# Designing a nanobody against a Meloidogyne protein-tyrosine-phosphatase

Target, a protein-tyrosine-phosphatase from the Meloidogyne incognita group (possibly one domain): MSLEESKLHQLGITHCVDATNIPNTKRFQGIDYLYVPIDDSLNVDVTKYFQGVADFVRGAKQKGGKTVIYCAAGISRAATLTIMTLVINEGLTLREAYYTVVSARPIIAPNLAFWRQMIAWENEKNGKTTVHLLKGMRNFDIMV

Starting nanobody: EVQLVESGGGLVQAGGSLRLSCVASGISFIRYAAAWYRQPPGNERDWVATIVRLSKFYADSVKGRFTVSRDNAKNTLYLQMNSLEPEDTATYYCWDVFRNIWGQGTLVTVSS

Predicted complex (target, then binder):
Amino acid sequence: MSLEESKLHQLGITHCVDATNIPNTKRFQGIDYLYVPIDDSLNVDVTKYFQGVADFVRGAKQKGGKTVIYCAAGISRAATLTIMTLVINEGLTLREAYYTVVSARPIIAPNLAFWRQMIAWENEKNGKTTVHLLKGMRNFDIMV
Amino acid sequence: EVQLVESGGGLVQAGGSLRLSCVASGISFIRYAAAWYRQPPGNERDWVATIVRLSKFYADSVKGRFTVSRDNAKNTLYLQMNSLEPEDTATYYCWDVFRNIWGQGTLVTVSS
Repeated sequence: MSLEESKLHQLGITHCVDATNIPNTKRFQGIDYLYVPIDDSLNVDVTKYFQGVADFVRGAKQKGGKTVIYCAAGISRAATLTIMTLVINEGLTLREAYYTVVSARPIIAPNLAFWRQMIAWENEKNGKTTVHLLKGMRNFDIMV
Repeated sequence: EVQLVESGGGLVQAGGSLRLSCVASGISFIRYAAAWYRQPPGNERDWVATIVRLSKFYADSVKGRFTVSRDNAKNTLYLQMNSLEPEDTATYYCWDVFRNIWGQGTLVTVSS
């Protein structure tokens, strides 16, 4: 959660996507930042950030860099942005991207509004959906 | 009954290679994500690699040395491990991510 300059350097991180929505955080020299000022709430429009975050990550990779995407807990906002970055940059379906991220970090749990927005994005861009939310179930126990 | 069985572990010198296999019975790996994890002695399980359809993903510590693959006809997931280091010593597990089913593990020991 708290990122120190020495740890970022050790990991080879050159770019950060900061989705904490915490003002006045320390910025380390030599690291490029993209701020995504969203809360982990049901009334937040996250869709408008998907392409910009994906482009930022792709640009970093093209320069030989590495990007970390983070929020406070790393389970909803950062997970959502990471999933959609894989969809956009790697051409994965939403289902494939979700399974990729959860396979590496099993604790991720995008909130219901973020799930609805990711599903809507996939439907709008591809004319199909690969993840469905089941009635009467908790948001995090989706059938894919 | 659904089971995952890993094999191919053993003792190997640093710099050597091993190929791990994970055979599924009662299910098919073909449709969804399958992953390799490892648990070094006295430590927690760490993610190693994931295969989703044709896409492959790796932990930074193994990129360029390990390759995940699968053979749909044999219902088998593979992990090819090259340029092994003592730090790769661990019990390796396969995981059917969709069904949340783990294998029993296969021990890999890399001696210096």

The site is largely helical, spanning target Arg95, Glu96, Tyr99, Thr100, Ser103 and Ala104 and nearby residues. All three nanobody binding loops (CDRs) meet it, as does the framework. Numbering is sequential along each chain, and residues belong to the nanobody unless marked as the target's. All structures and binding outcomes here are computed, not measured. Each variant is compared with the reference, the best design so far.

## Methionine in place of Arg53

Problem: Arg53 in CDR2 forms a salt bridge with target Glu96. What does uncharged methionine do here?

Solution: It brings a large predicted loss. No reliable pose emerges, so the missing charge pair is only a plausible cause.

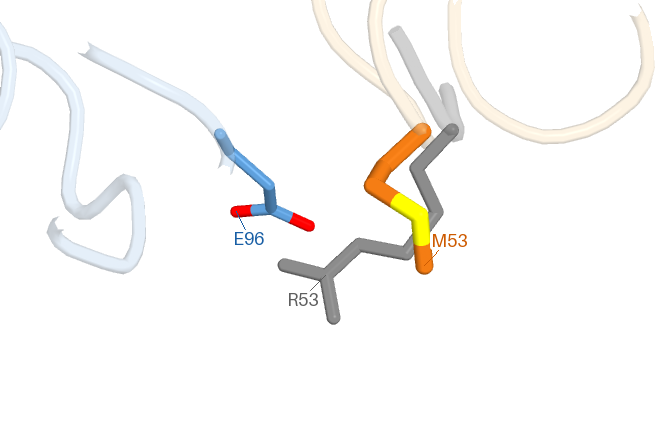
Methionine (orange) in place of Arg53 (gray), with target Glu96 (blue). Throughout, dashed lines are the polar contacts of just the one model drawn; some don't hold up in repeat predictions, and the text doesn't count them.

## Lysine in place of Ser55

Problem: Ser55 in CDR2 only grazes target Leu92. How does a long, positive lysine fare?

Solution: The change is computed to be favorable and enters the reference. Lysine lies against target Glu90 and forms a salt bridge, probably exploiting a partner beyond serine's reach.

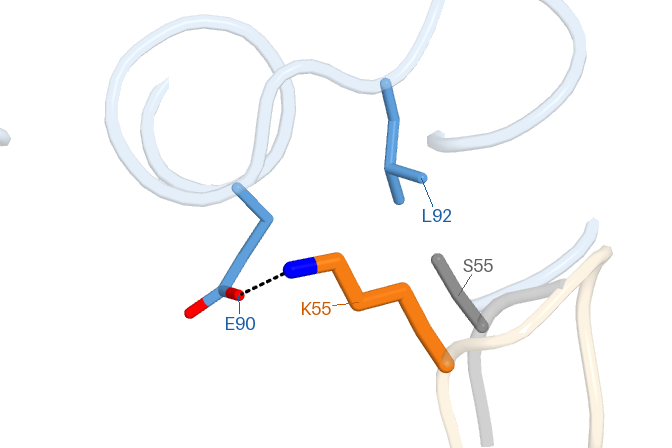
Lysine in place of Ser55, with target Glu90 and Leu92.

## Leucine in place of Phe57

Problem: Phe57 in CDR2 rests against target Thr100. What follows from a smaller hydrophobic residue, leucine?

Solution: A predicted loss follows. Leucine still meets the threonine but may cover it less fully than the ring.

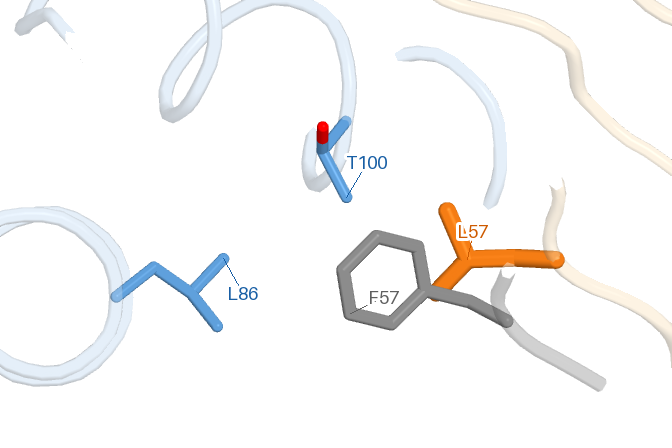
Leucine in place of Phe57, with target Leu86 and Thr100.

## Tyrosine in place of Arg53

Problem: In this reference, Arg53 pairs with target Glu96 and hydrogen-bonds to the backbone of target Gly91. How does tyrosine compare?

Solution: It is computed to be unfavorable. Tyrosine merely brushes the glutamate, and losing both polar links probably outweighs a new contact between Tyr32 and target Val144.

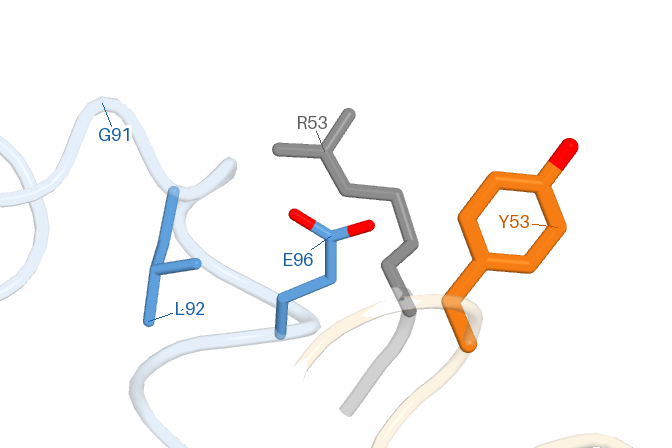
Tyrosine in place of Arg53, with target Gly91, Leu92 and Glu96.

## Methionine in place of Phe57

Problem: What happens when flexible methionine replaces the Phe57 ring against target Thr100?

Solution: This variant shows a predicted loss. Methionine hardly reaches the threonine; together with the leucine result, this suggests that a broad ring fits better.

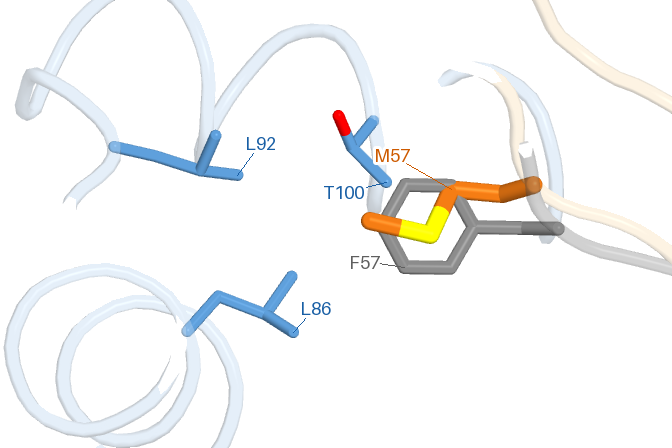
Methionine in place of Phe57, with target Leu86, Leu92 and Thr100.

## Valine in place of Ala33

Problem: Ala33 in CDR1 touches target Tyr99. What is the effect of bulkier valine?

Solution: Valine gives a predicted gain and is carried forward with Lys55. It meets the same tyrosine, perhaps filling the space beside the ring more snugly.

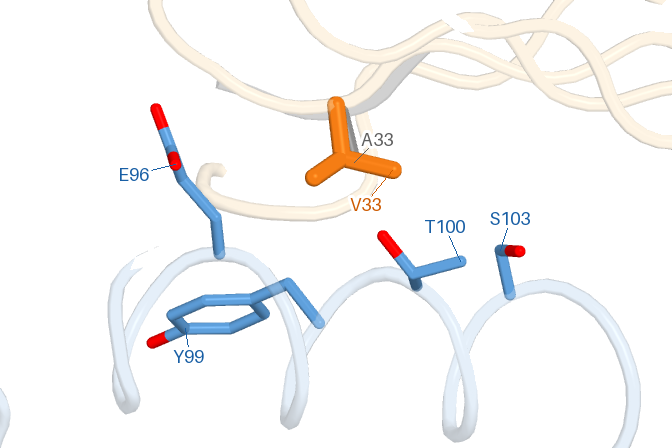
Valine in place of Ala33, with target Glu96, Tyr99, Thr100 and Ser103.

## Isoleucine in place of Val52

Problem: Val52 in CDR2 sits against target Leu92 and Glu96. Does isoleucine's extra carbon matter?

Solution: The change is computed to be unfavorable. Isoleucine keeps only the glutamate contact. Tyr32 now touches that glutamate too, while Val97 leaves target Tyr99, suggesting that the bulk shifts the nanobody.

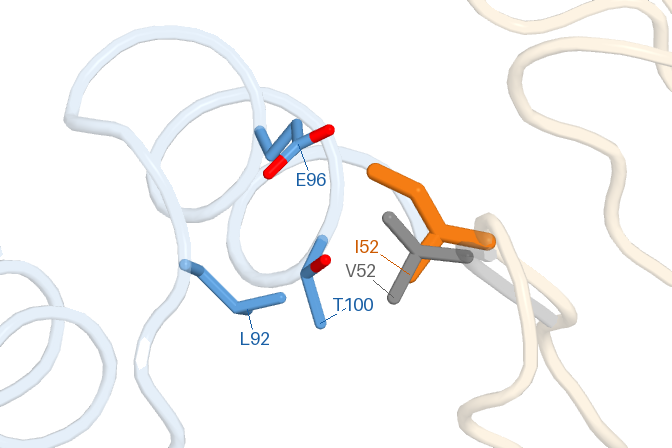
Isoleucine in place of Val52, with target Leu92, Glu96 and Thr100.

## Tyrosine in place of Arg53, alongside Val33

Problem: Arg53 still engages target Glu96 and the target Gly91 backbone. How does tyrosine fare now that the reference carries Val33?

Solution: This time the predicted loss is large. Tyrosine leans on the glutamate without either polar link, and Val52 parts from target Leu92, which may add to the cost.

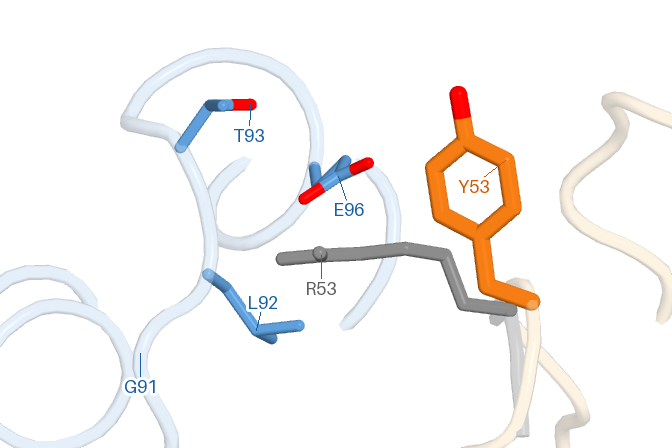
Tyrosine in place of Arg53, with target Gly91, Leu92, Thr93 and Glu96.

## Glutamate in place of Tyr32

Problem: Tyr32 in CDR1 lies against target Arg95. What does a negative charge do here?

Solution: Predicted binding is essentially unchanged, and Tyr32 stays. Glutamate forms a salt bridge with the arginine, perhaps only repaying the lost ring contact.

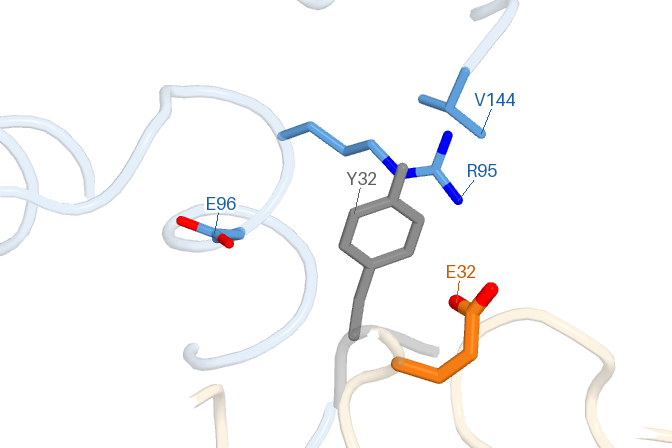
Glutamate in place of Tyr32, with target Arg95, Glu96 and Val144.

## Tryptophan in place of Val52

Problem: Val52 contacts target Leu92 and Glu96. How does tryptophan's double ring compare?

Solution: It is computed to be strongly unfavorable. The complex cannot be modelled with confidence; the ring is probably too big for this space.

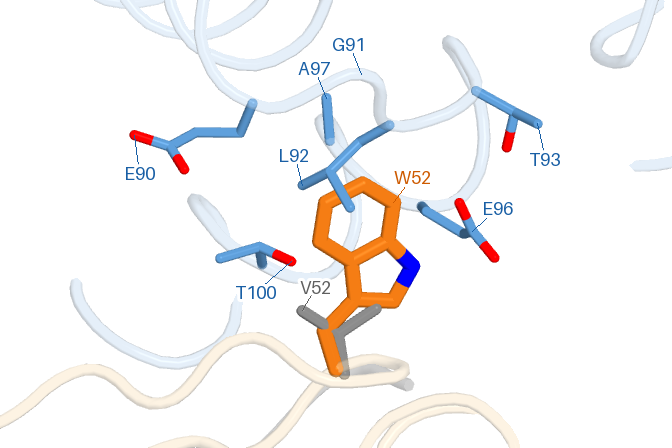
Tryptophan in place of Val52, overlaid on the reference pose, with target residues including Leu92, Glu96 and Thr100.

## Glutamine in place of Val52

Problem: What if polar glutamine takes valine's spot beside target Leu92 and Glu96?

Solution: The result is a large predicted loss. Glutamine touches the glutamate and hydrogen-bonds to its backbone, but misses the leucine. Arg53 also loses its bond to target Gly91, and Val97 its contact with target Tyr99. One new bond apparently cannot offset a disturbed fit.

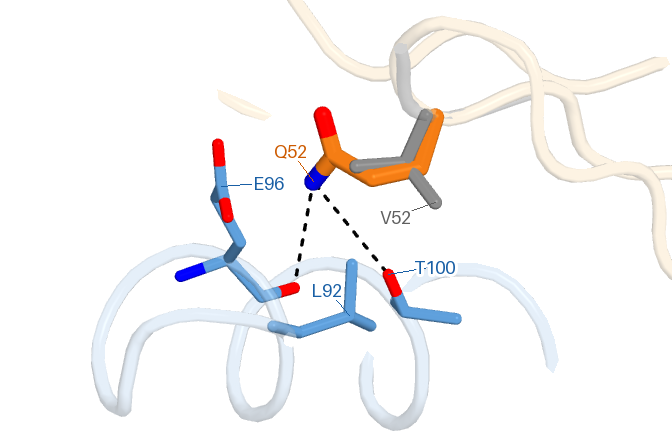
Glutamine in place of Val52, with target Leu92, Glu96 and Thr100.

## Histidine in place of Lys55

Problem: Lys55 makes a salt bridge with target Glu90. What does histidine, usually uncharged, do instead?

Solution: The change is computed to be about neutral, so Lys55 remains. Histidine touches target Glu90 and Leu92 and hydrogen-bonds to the glutamate's backbone, which may compensate for the bridge.

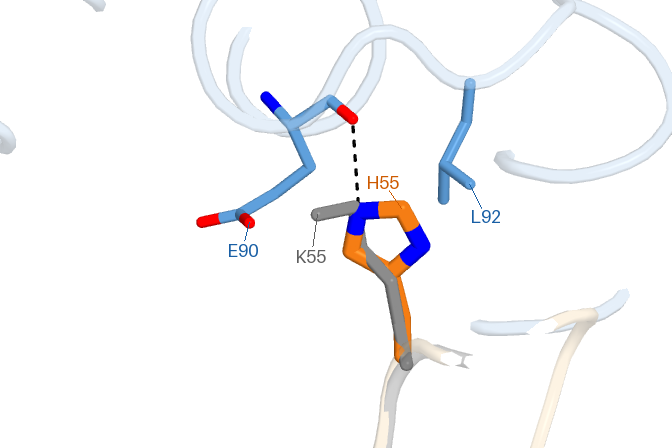
Histidine in place of Lys55, with target Glu90 and Leu92.

## Arginine in place of Tyr32

Problem: Tyr32 touches target Arg95. What follows from putting another arginine there?

Solution: Predicted binding holds about level, and the reference keeps Tyr32. The two positive charges sit close together, so the contacts do not explain the tolerance. Since glutamate is also tolerated, this side chain may contribute little.

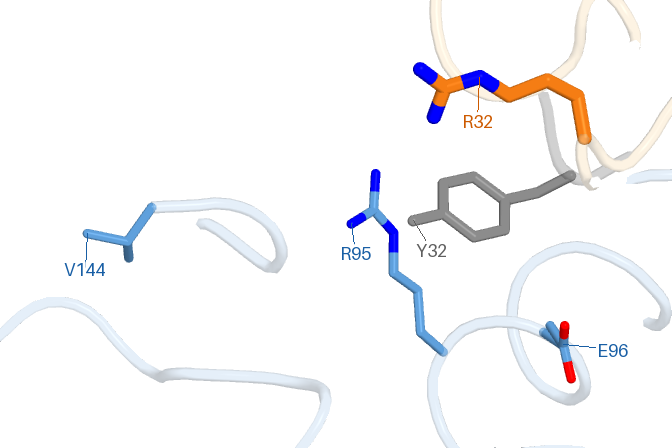
Arginine in place of Tyr32, with target Arg95, Glu96 and Val144.

## Glutamine in place of Val33

Problem: Val33 rests on target Tyr99. How does the longer, polar glutamine fare?

Solution: A large predicted loss results, with no dependable pose. Glutamine may be too long or too polar for a spot that accepts alanine and valine.

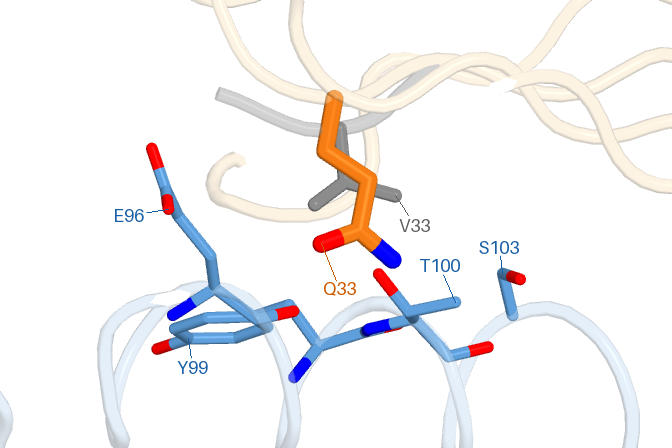
Glutamine in place of Val33, overlaid on the reference pose, with target Glu96, Tyr99, Thr100 and Ser103.

## Glutamate in place of Phe98

Problem: Phe98 in CDR3 lies against target Arg95 and Tyr99. What comes of trading its ring for an acid?

Solution: The trade is computed to be favorable and joins the reference. Glutamate keeps the tyrosine contact and forms a salt bridge with the arginine, the likely source of the gain.

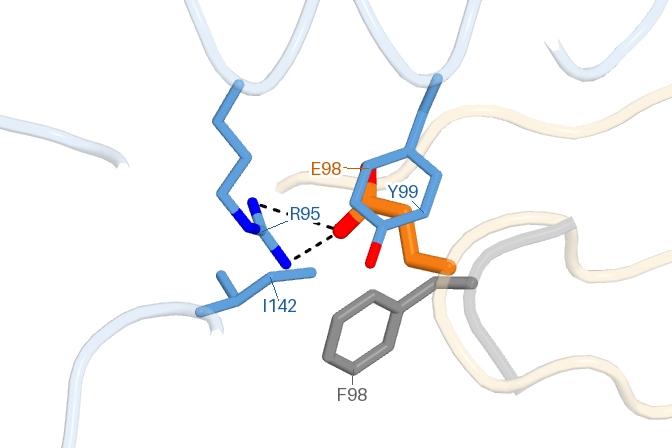
Glutamate in place of Phe98, with target Arg95, Tyr99 and Ile142.

## Glutamate in place of Arg53

Problem: Arg53 pairs with target Glu96. What does reversing its charge with glutamate do?

Solution: Reversal produces a large predicted loss. Two negative side chains now sit close together, so repulsion probably replaces attraction.

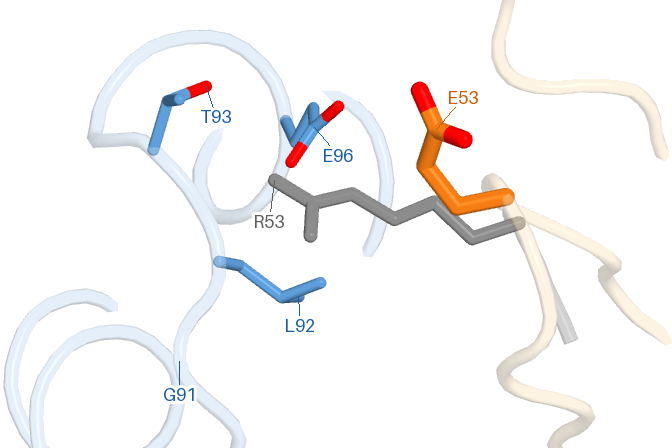
Glutamate in place of Arg53, with target Gly91, Leu92, Thr93 and Glu96.

## The resulting design

The best design carries valine in place of Ala33, lysine in place of Ser55 and glutamate in place of Phe98. It shows a large predicted gain over the start, with a confidently modelled interface.

Its sequence: EVQLVESGGGLVQAGGSLRLSCVASGISFIRYVAAWYRQPPGNERDWVATIVRLKKFYADSVKGRFTVSRDNAKNTLYLQMNSLEPEDTATYYCWDVERNIWGQGTLVTVSS

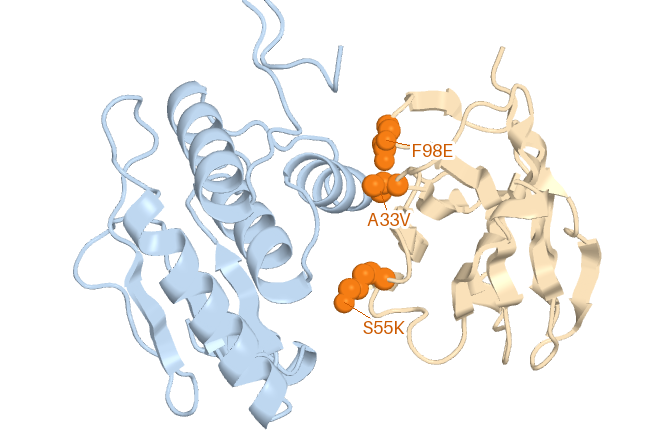
The final complex, with the target pale blue, the nanobody pale orange and the changed side chains as orange spheres.

## What this target wants from a binder

The predictions favor matched charges: Arg53 opposite target Glu96, Glu98 opposite target Arg95, and Lys55 opposite target Glu90, where histidine does about as well. They also favor compact valines at position 33, against target Tyr99, and position 52, against target Leu92 and Glu96, along with aromatic Phe57 over target Leu86 and Thr100.

Other modelled contacts remain untested. Tyr37 and Thr50 hydrogen-bond to target Ser103, which Trp95 and Val97 also touch; Trp47 meets target Ala104; and Asp60 pairs with target Lys66.

The predictions argue against removing or reversing the charge at nanobody position 53, enlarging 52, putting glutamine at 33, or giving up the ring at 57. Position 32 tolerates either charge, a reminder that a new salt bridge does not always improve predicted binding.